# Editing a nanobody against a bacterial PIN domain-containing protein

Target, a bacterial PIN domain-containing protein: MIAADTSAWVDYSKGVESSCSKHLEAAIFDGSLTMPAPVLFEILSAPGLTKEAEKSILELPRLEITTGFWDRAGRLRRAILKIGLKARSMDCLIAQNCIDHGIGLIASDRDFRHYLKFGLKIV

Starting nanobody (numbered sequentially along the chain): DVQLVESGGGSVQAGGSLRLSCAASGRTSDIYSVAWFRQAPGKEREFVVAIRWKSGSASYADSVKGRFTISVDNAKDTVYLQMNSLKPEDTAVYYCAAPDEIPVSRKDIKYWGLGTQVTVSS

The predicted pose of the binder on its target:
């Protein structure tokens, strides 16, 4: 099972042909795709989301939020900020959700590399 | 509506090659991408490769990377799958398939061919 960052979904939906959008496309066809809760939040927020796309997205397997997630995510963000690196709140929530489940993340944003030493797998 | 017809299946020894074709007809301008799936007896259908209809950009399953190559000829509305270094594990019925819009799930695939048999002997 594999997850994708919101930007990979945006690129894919626009037909952008990148390494990330190709990996996402393969995961969609392969049936191995899972949805992080913070990514689902961002996707459902899109004003242009069609009824058909929403139905299909809601049927994808999800990375459920586990006990202690919010504490771990907050501490993760603090650890990264303390060493002077960028750590946006949403990226941290996505990373922690994937770490908690041992799921790899399709992402092109280089800021996700900050999370590798905390257990994030980037594909 | 779109109709997909596979051809080029057959029997080959391990290490051999085959070339499959997927000919599309009907409203081929509606095609977003074409994908190949395969199904061995008693197994679920599994993804092999997809190609974007207009751009020719391809996405491969890990099990076939480096061995399989996909291409599209938009003048003939046909997708080709070149299969090299075939293994007994590649034995399956191969289906071409097409969504009519950008898919977000494999359940979004609307059009399926009837399949072509590929058999790889040891």
């Amino acid at each position: 099972m594999i997850a994708a960052d919101t930007s990979a979904w945006v690129d894919y939906s626009k037909g952008v042909e990148s390494s990330c959008s190709k990996h996402l496309e393969a995961a969609i066809f392969d049936g191995s795709l899972t949805m992080p809760a913070p990514v689902l939040f961002e996707i459902l927020s899109a004003p242009g989301l069609t009824k058909e796309a929403e139905k299909s997205i809601l049927e994808l397997p999800r990375l459920e939020i586990t006990t202690g997630f919010w504490d771990r995510a907050g501490r993760l963000r603090r650890a990264i900020l303390k060493i002077g690196l960028k750590a946006r709140s949403m990226d941290c929530l996505i990373a922690q959700n994937c770490i908690d489940h041992g799921i790899g993340l399709i992402a092109s944003d280089r800021d996700f590399r900050h999370y590798l030493k905390f257990g994030l797998k980037i594909v | 509506d779109v109709q997909l017809v596979e051809s080029g299946g057959g029997s080959v020894q391990a290490g051999g090659s085959l070339r499959l074709s997927c000919a599309a007809s009907g409203r081929t301008s509606d095609i977003y991408s074409v994908a190949w799936f395969r199904q061995a007896p008693g197994k679920e259908r599994e993804f092999v490769v997809a190609i974007r209809w207009k751009s020719g950009s391809a996405s491969y399953a890990d099990s076939v990377k480096g061995r399989f190559t996909i291409s599209v000829d938009n003048a003939k509305d046909t997708v080709y799958l070149q299969m090299n270094s075939l293994k007994p594990e590649d034995t399956a019925v191969y289906y071409c398939a097409a969504p009519d819009e950008i898919p977000v799930s494999r359940k979004d695939i609307k059009y399926w061919g009837l399949g072509t048999q590929v058999t790889v002997s040891s």

All structures and binding effects described here were predicted computationally, not measured.

## p.Ser57Arg/p.Ser59Trp

The p.Ser57Arg/p.Ser59Trp candidate was predicted to bind more loosely than the starting design, which remained the baseline. In CDR2, Ser59 had hydrogen-bonded to the target's Glu25 and Lys22 backbone, whereas tryptophan only rested against target Glu25, Ala26 and Phe29. Binder Arg57 still touched target Glu17 but brought a positive charge near target Lys22. Either the lost bonds or the repulsion could have been responsible.

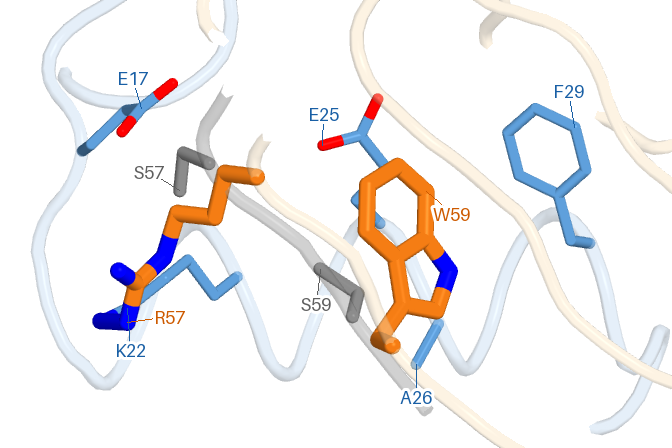
The p.Ser57Arg/p.Ser59Trp edits near target Glu17, Lys22, Glu25 and Phe29, with old side chains gray, new ones orange and target residues blue. Dashes in these pictures mark polar contacts in a single prediction; a bond that most other predictions lack is treated as absent in the text.

## p.Ser59Gly/p.Arg106Ile

Under p.Ser59Gly/p.Arg106Ile, predicted affinity fell sharply. The edits removed the hydrogen-bonding hydroxyl of binder Ser59 and a CDR3 arginine that had lain against target Phe29. The complex could not be modelled reliably, so the new contacts were unknown.

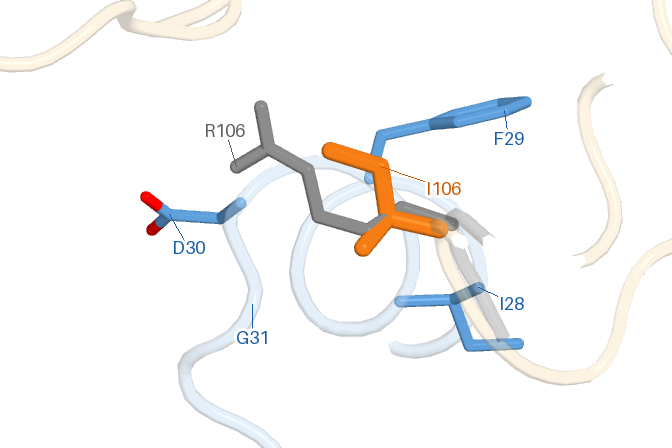
The p.Arg106Ile edit beside target Ile28, Phe29, Asp30 and Gly31.

## p.Tyr32Gln

Applied to the baseline, p.Tyr32Gln disfavored binding in the model. Tyr32 in CDR1 had only grazed target Gly15 and Glu25, and glutamine made no lasting contact. Elsewhere, binder Arg52 lost its salt bridge to target Glu17 and binder Ile102 left target Ser13, while CDR3 gained contacts with target Ile28 and Gly31. These mixed shifts did not clearly explain the decline.

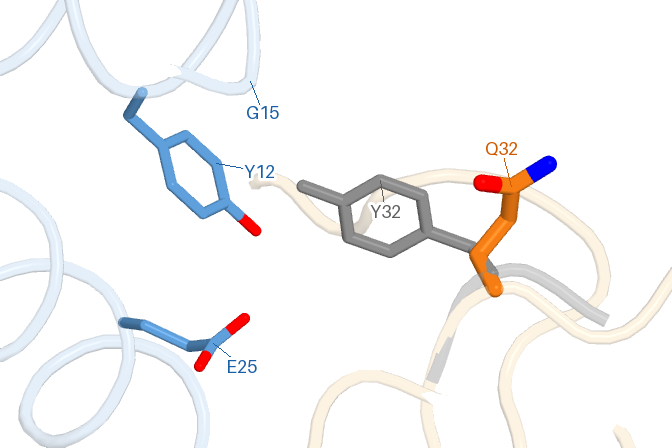
The p.Tyr32Gln edit with target Tyr12, Gly15 and Glu25.

## p.Tyr32His/p.Val104Thr

With p.Tyr32His/p.Val104Thr, the nanobody was predicted to be a poorer binder than the baseline. Val104 in CDR3 had sat against target Trp9, Ser56 and Ile57. Threonine kept those neighbors and hydrogen-bonded to the serine, but its hydroxyl may have suited this largely nonpolar patch poorly. Binder His32 only brushed target Glu25, and its effect could not be separated out.

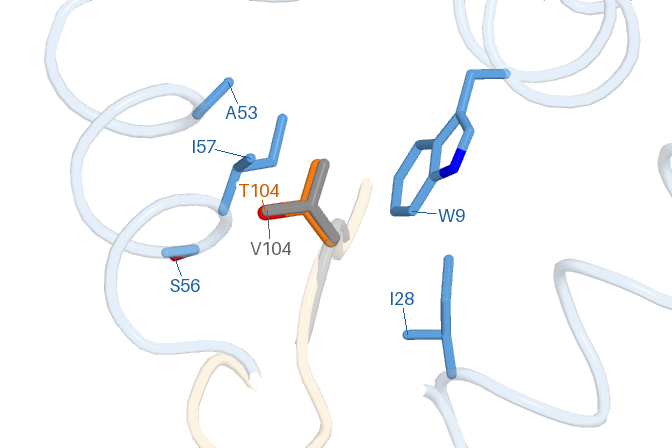
The p.Val104Thr edit among target Trp9, Ser56 and Ile57.

## p.Tyr32His/p.Ser33His

The p.Tyr32His/p.Ser33His mutant was expected to bind more avidly and became the baseline. Ser33 in CDR1 had hardly reached target Phe29; histidine lay against that ring and hydrogen-bonded to target Glu25. Binder His32 had no stable contact. Binder Arg52 gained a hydrogen bond to the target's Tyr12 backbone, although it and binder Ser55 lost their bonds to target Glu17. The longer reach of His33 was a plausible cause, but that edit was not tested alone.

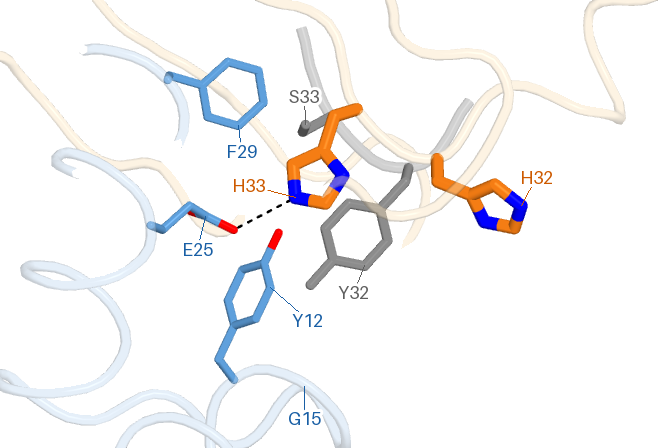
The p.Tyr32His/p.Ser33His edits with target Tyr12, Gly15, Glu25 and Phe29.

## p.Pro103Phe/p.Ser105Glu

Carrying p.Pro103Phe/p.Ser105Glu, the binder was severely impaired in predicted binding. Pro103 in CDR3 had nestled against target Ile28 and Phe29, its backbone hydrogen-bonded to target Tyr12. Binder Ser105 had skimmed target Ile28, Ser56 and Leu60. No trustworthy bound structure emerged, so lost loop rigidity, added bulk and a charge near nonpolar residues were only possible explanations.

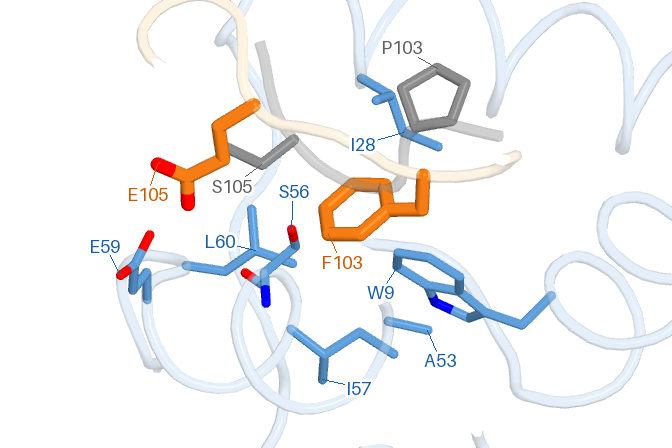
The p.Pro103Phe/p.Ser105Glu edits near target Trp9, Ile28, Ser56, Glu59 and Leu60.

## p.Val104Phe

The p.Val104Phe candidate was predicted to bind more tightly than the baseline and was carried forward. Valine had touched target Trp9, Ser56 and Ile57. Phenylalanine gave up the serine but additionally reached target Tyr12, Ser13 and Ala53. The larger ring probably filled this hydrophobic patch between target helices more completely.

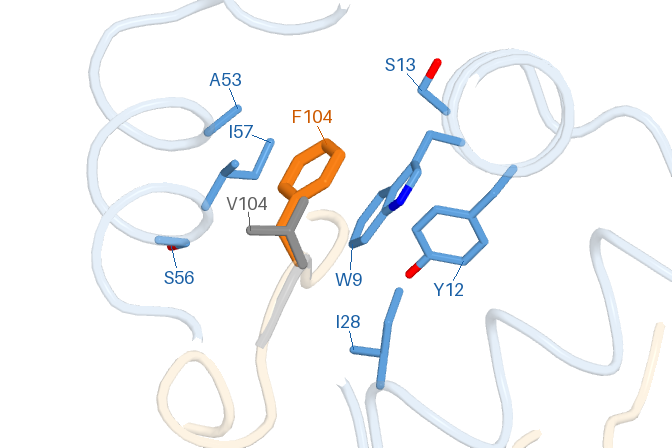
The p.Val104Phe edit among target Trp9, Tyr12, Ser13, Ala53 and Ile57.

## p.Arg52Ala

Under p.Arg52Ala, computed affinity dropped steeply. Arg52 in CDR2 had formed a salt bridge with target Glu25 and a hydrogen bond to the target's Tyr12 backbone. Short, uncharged alanine could supply neither, and a restored bond from binder Ser55 to target Glu17 apparently could not compensate.

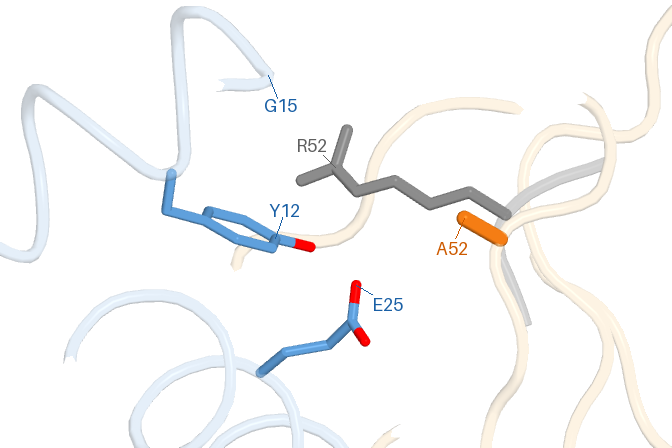
The p.Arg52Ala edit with target Tyr12, Gly15 and Glu25.

## p.Pro99Thr/p.Asp100Thr

Applied to the baseline, p.Pro99Thr/p.Asp100Thr favored binding in the model, and both edits were kept. In CDR3, Pro99 had only grazed target Phe29, and neither Asp100 nor the new threonines held a persistent target contact. The contacts did not explain the gain. Altered loop shape or less negative charge facing an acidic surface may have contributed.

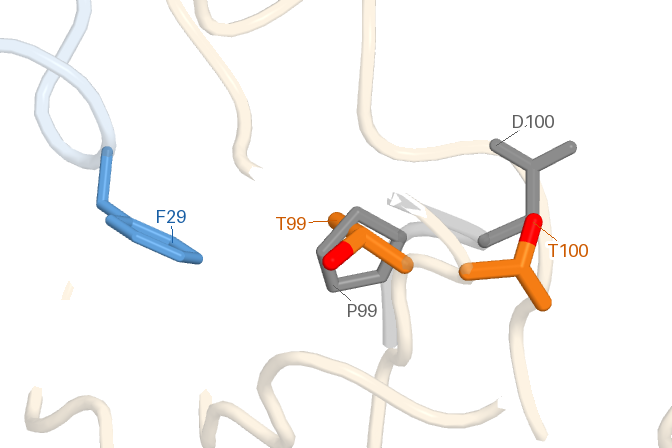
The p.Pro99Thr/p.Asp100Thr edits with target Phe29.

## p.Phe104Leu

With p.Phe104Leu, predicted binding was about level with the baseline, which kept Phe104. Leucine retained contact with target Trp9, Ala53 and Ile57 and exchanged target Tyr12 for Ser56. This suggested that the patch rewarded hydrophobic bulk without requiring an aromatic ring.

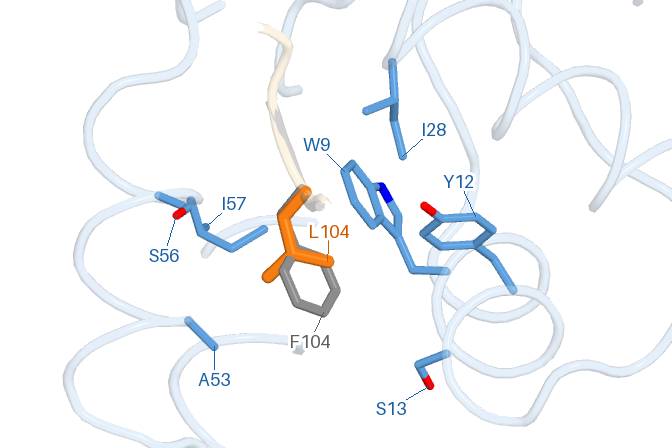
The p.Phe104Leu edit among target Trp9, Tyr12, Ala53, Ser56 and Ile57.

## p.Arg52Tyr/p.Asp108Leu

The p.Arg52Tyr/p.Asp108Leu mutant was expected to bind far less avidly than the baseline. Binder Tyr52 touched target Glu25 but lacked arginine's salt bridge and its bond to the target's Tyr12 backbone. In CDR3, Leu108 replaced a hydrogen bond to target Ser56 with simple packing. New hydrogen bonds elsewhere did not rescue the candidate. The result echoed p.Arg52Ala, although both edits may have contributed.

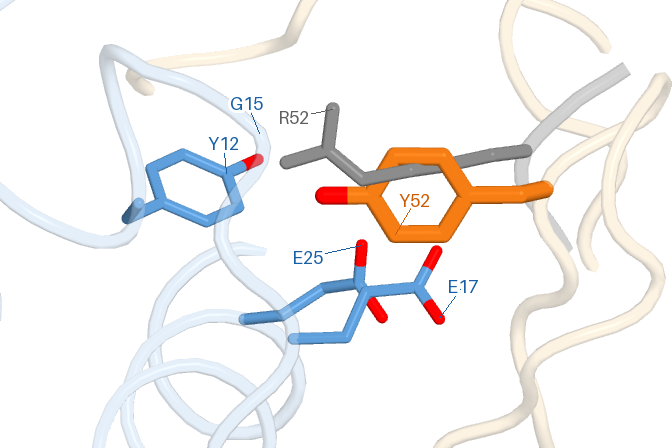
The p.Arg52Tyr edit near target Tyr12, Gly15, Glu17 and Glu25.

## p.Thr99Val/p.Phe104Thr

Carrying p.Thr99Val/p.Phe104Thr, the nanobody had weaker computed binding than the baseline. Binder position 99 still had no stable target contact. Binder Thr104 touched target Trp9 and Ile57 but no longer reached target Tyr12 or Ala53. A small, polar residue may have underfilled the patch, though its effect was not isolated.

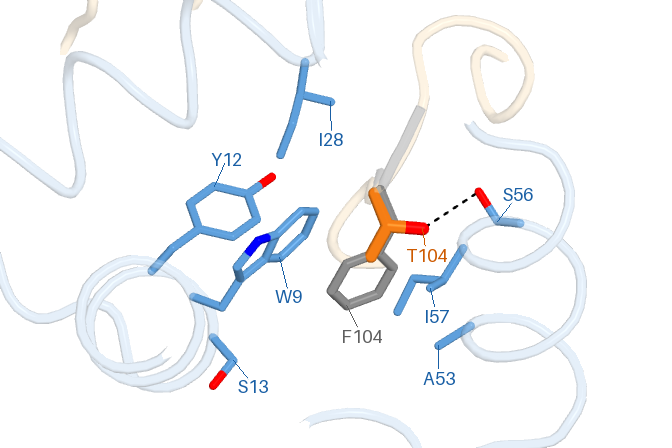
The p.Phe104Thr edit among target Trp9, Tyr12, Ala53 and Ile57.

## p.His33Glu

The p.His33Glu candidate was predicted to bind much more loosely than the baseline. Glutamate still lay against target Phe29, but it placed a negative charge beside target Glu25, where histidine had made a hydrogen bond. Binder Arg52 also lost its bond to the target's Tyr12 backbone. The repulsion and lost bonds probably outweighed a new salt bridge between binder Lys107 and target Glu59.

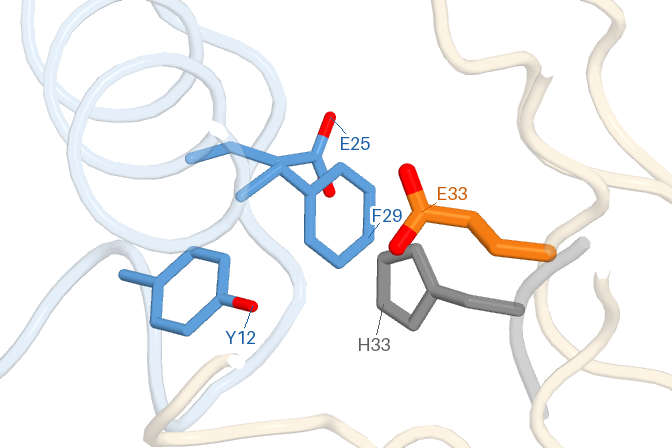
The p.His33Glu edit with target Tyr12, Glu25 and Phe29.

## p.Ser59Gly/p.Ile109Leu

Under p.Ser59Gly/p.Ile109Leu, modelled affinity went down. Binder Gly59 lost serine's packing and hydrogen bonds with target Lys22 and Glu25. Leu109 in CDR3 touched target Phe29 as isoleucine had, but nearby binder Arg106 lost contacts with target Ile28 and Gly31. The missing serine was a plausible, unproven cause.

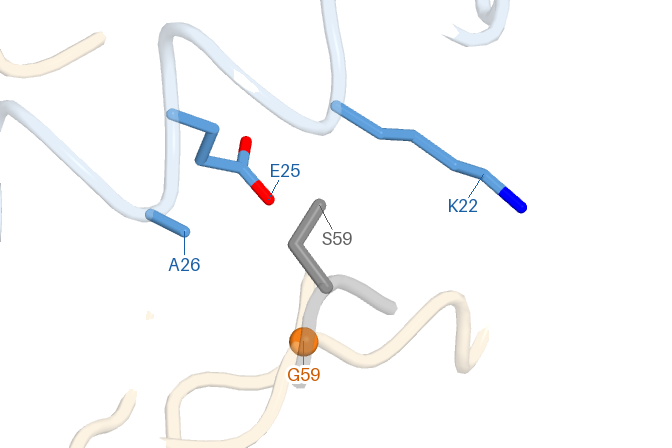
The p.Ser59Gly edit beside target Lys22, Glu25 and Ala26.

## p.Ser59Pro/p.Phe104Leu

Applied to the baseline, p.Ser59Pro/p.Phe104Leu was predicted to disfavor binding. Binder Pro59 rested on target Glu25 and Ala26 without serine's hydrogen bonds, while binder Leu104 kept phenylalanine's partners and added target Ser56. Because p.Phe104Leu alone had been roughly neutral on this baseline, proline was the likelier cause.

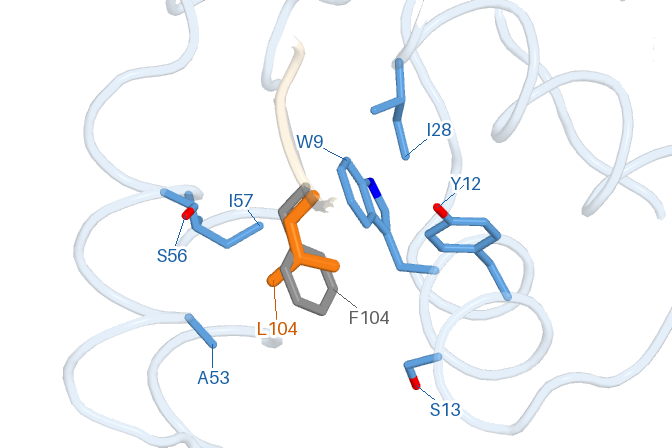
The p.Phe104Leu edit with target Trp9, Tyr12, Ala53, Ser56 and Ile57.

## p.Arg52Ile/p.Ser59Asp

With p.Arg52Ile/p.Ser59Asp, the nanobody was predicted to be a far poorer binder than the baseline. Binder Ile52 lost arginine's polar bonds and scarcely reached target Glu17 and Glu25. Binder Asp59 still touched target Lys22 but lost serine's hydrogen bonds. Together, the edits replaced favorable partners of target Glu25 with a nearby like charge, which probably explained the loss.

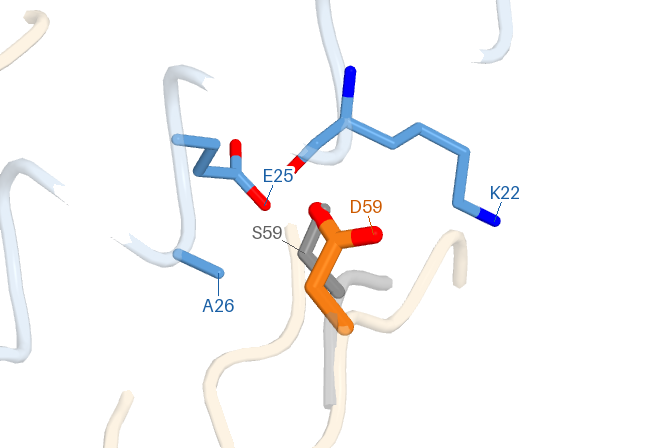
The p.Ser59Asp edit beside target Lys22, Glu25 and Ala26.

## Final design: p.Tyr32His/p.Ser33His/p.Pro99Thr/p.Asp100Thr/p.Val104Phe

The best design was predicted to bind far better than the starting nanobody, and its interface was modelled with confidence.

Final sequence: DVQLVESGGGSVQAGGSLRLSCAASGRTSDIHHVAWFRQAPGKEREFVVAIRWKSGSASYADSVKGRFTISVDNAKDTVYLQMNSLKPEDTAVYYCAATTEIPFSRKDIKYWGLGTQVTVSS

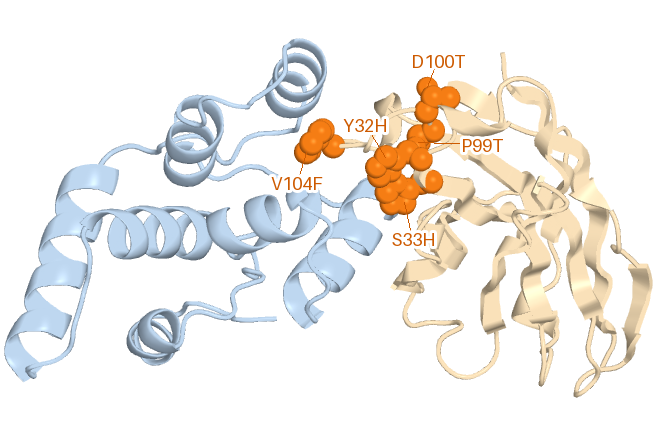
The whole final complex, with the target pale blue, the binder pale orange and side chains that differ from the start as orange spheres.

## What the predictions favored

The predictions favored positive charge and hydrogen-bond donors around target Glu25, supplied by binder Arg52, His33 and Ser59. At binder position 104 they favored a large hydrophobic residue, phenylalanine or leucine, against target Trp9, Ala53 and Ile57. Threonines at binder positions 99 and 100 helped as a pair, for unclear reasons.

In the final model, target Phe29 was surrounded by binder His33, Ala35, Ala50, Pro103, Ile109 and framework Phe37 and Phe47, suggesting a need for a mostly nonpolar surface there, though much of it went untested. Binder Arg106 added hydrogen bonds to the target backbone, and binder Asp108 bonded to target Ser56.

The predictions disfavored candidates that put an acidic residue beside target Glu25, replaced binder Arg52 or Ser59, or gave the binder Thr104, Gln32 or the combination of Phe103 and Glu105.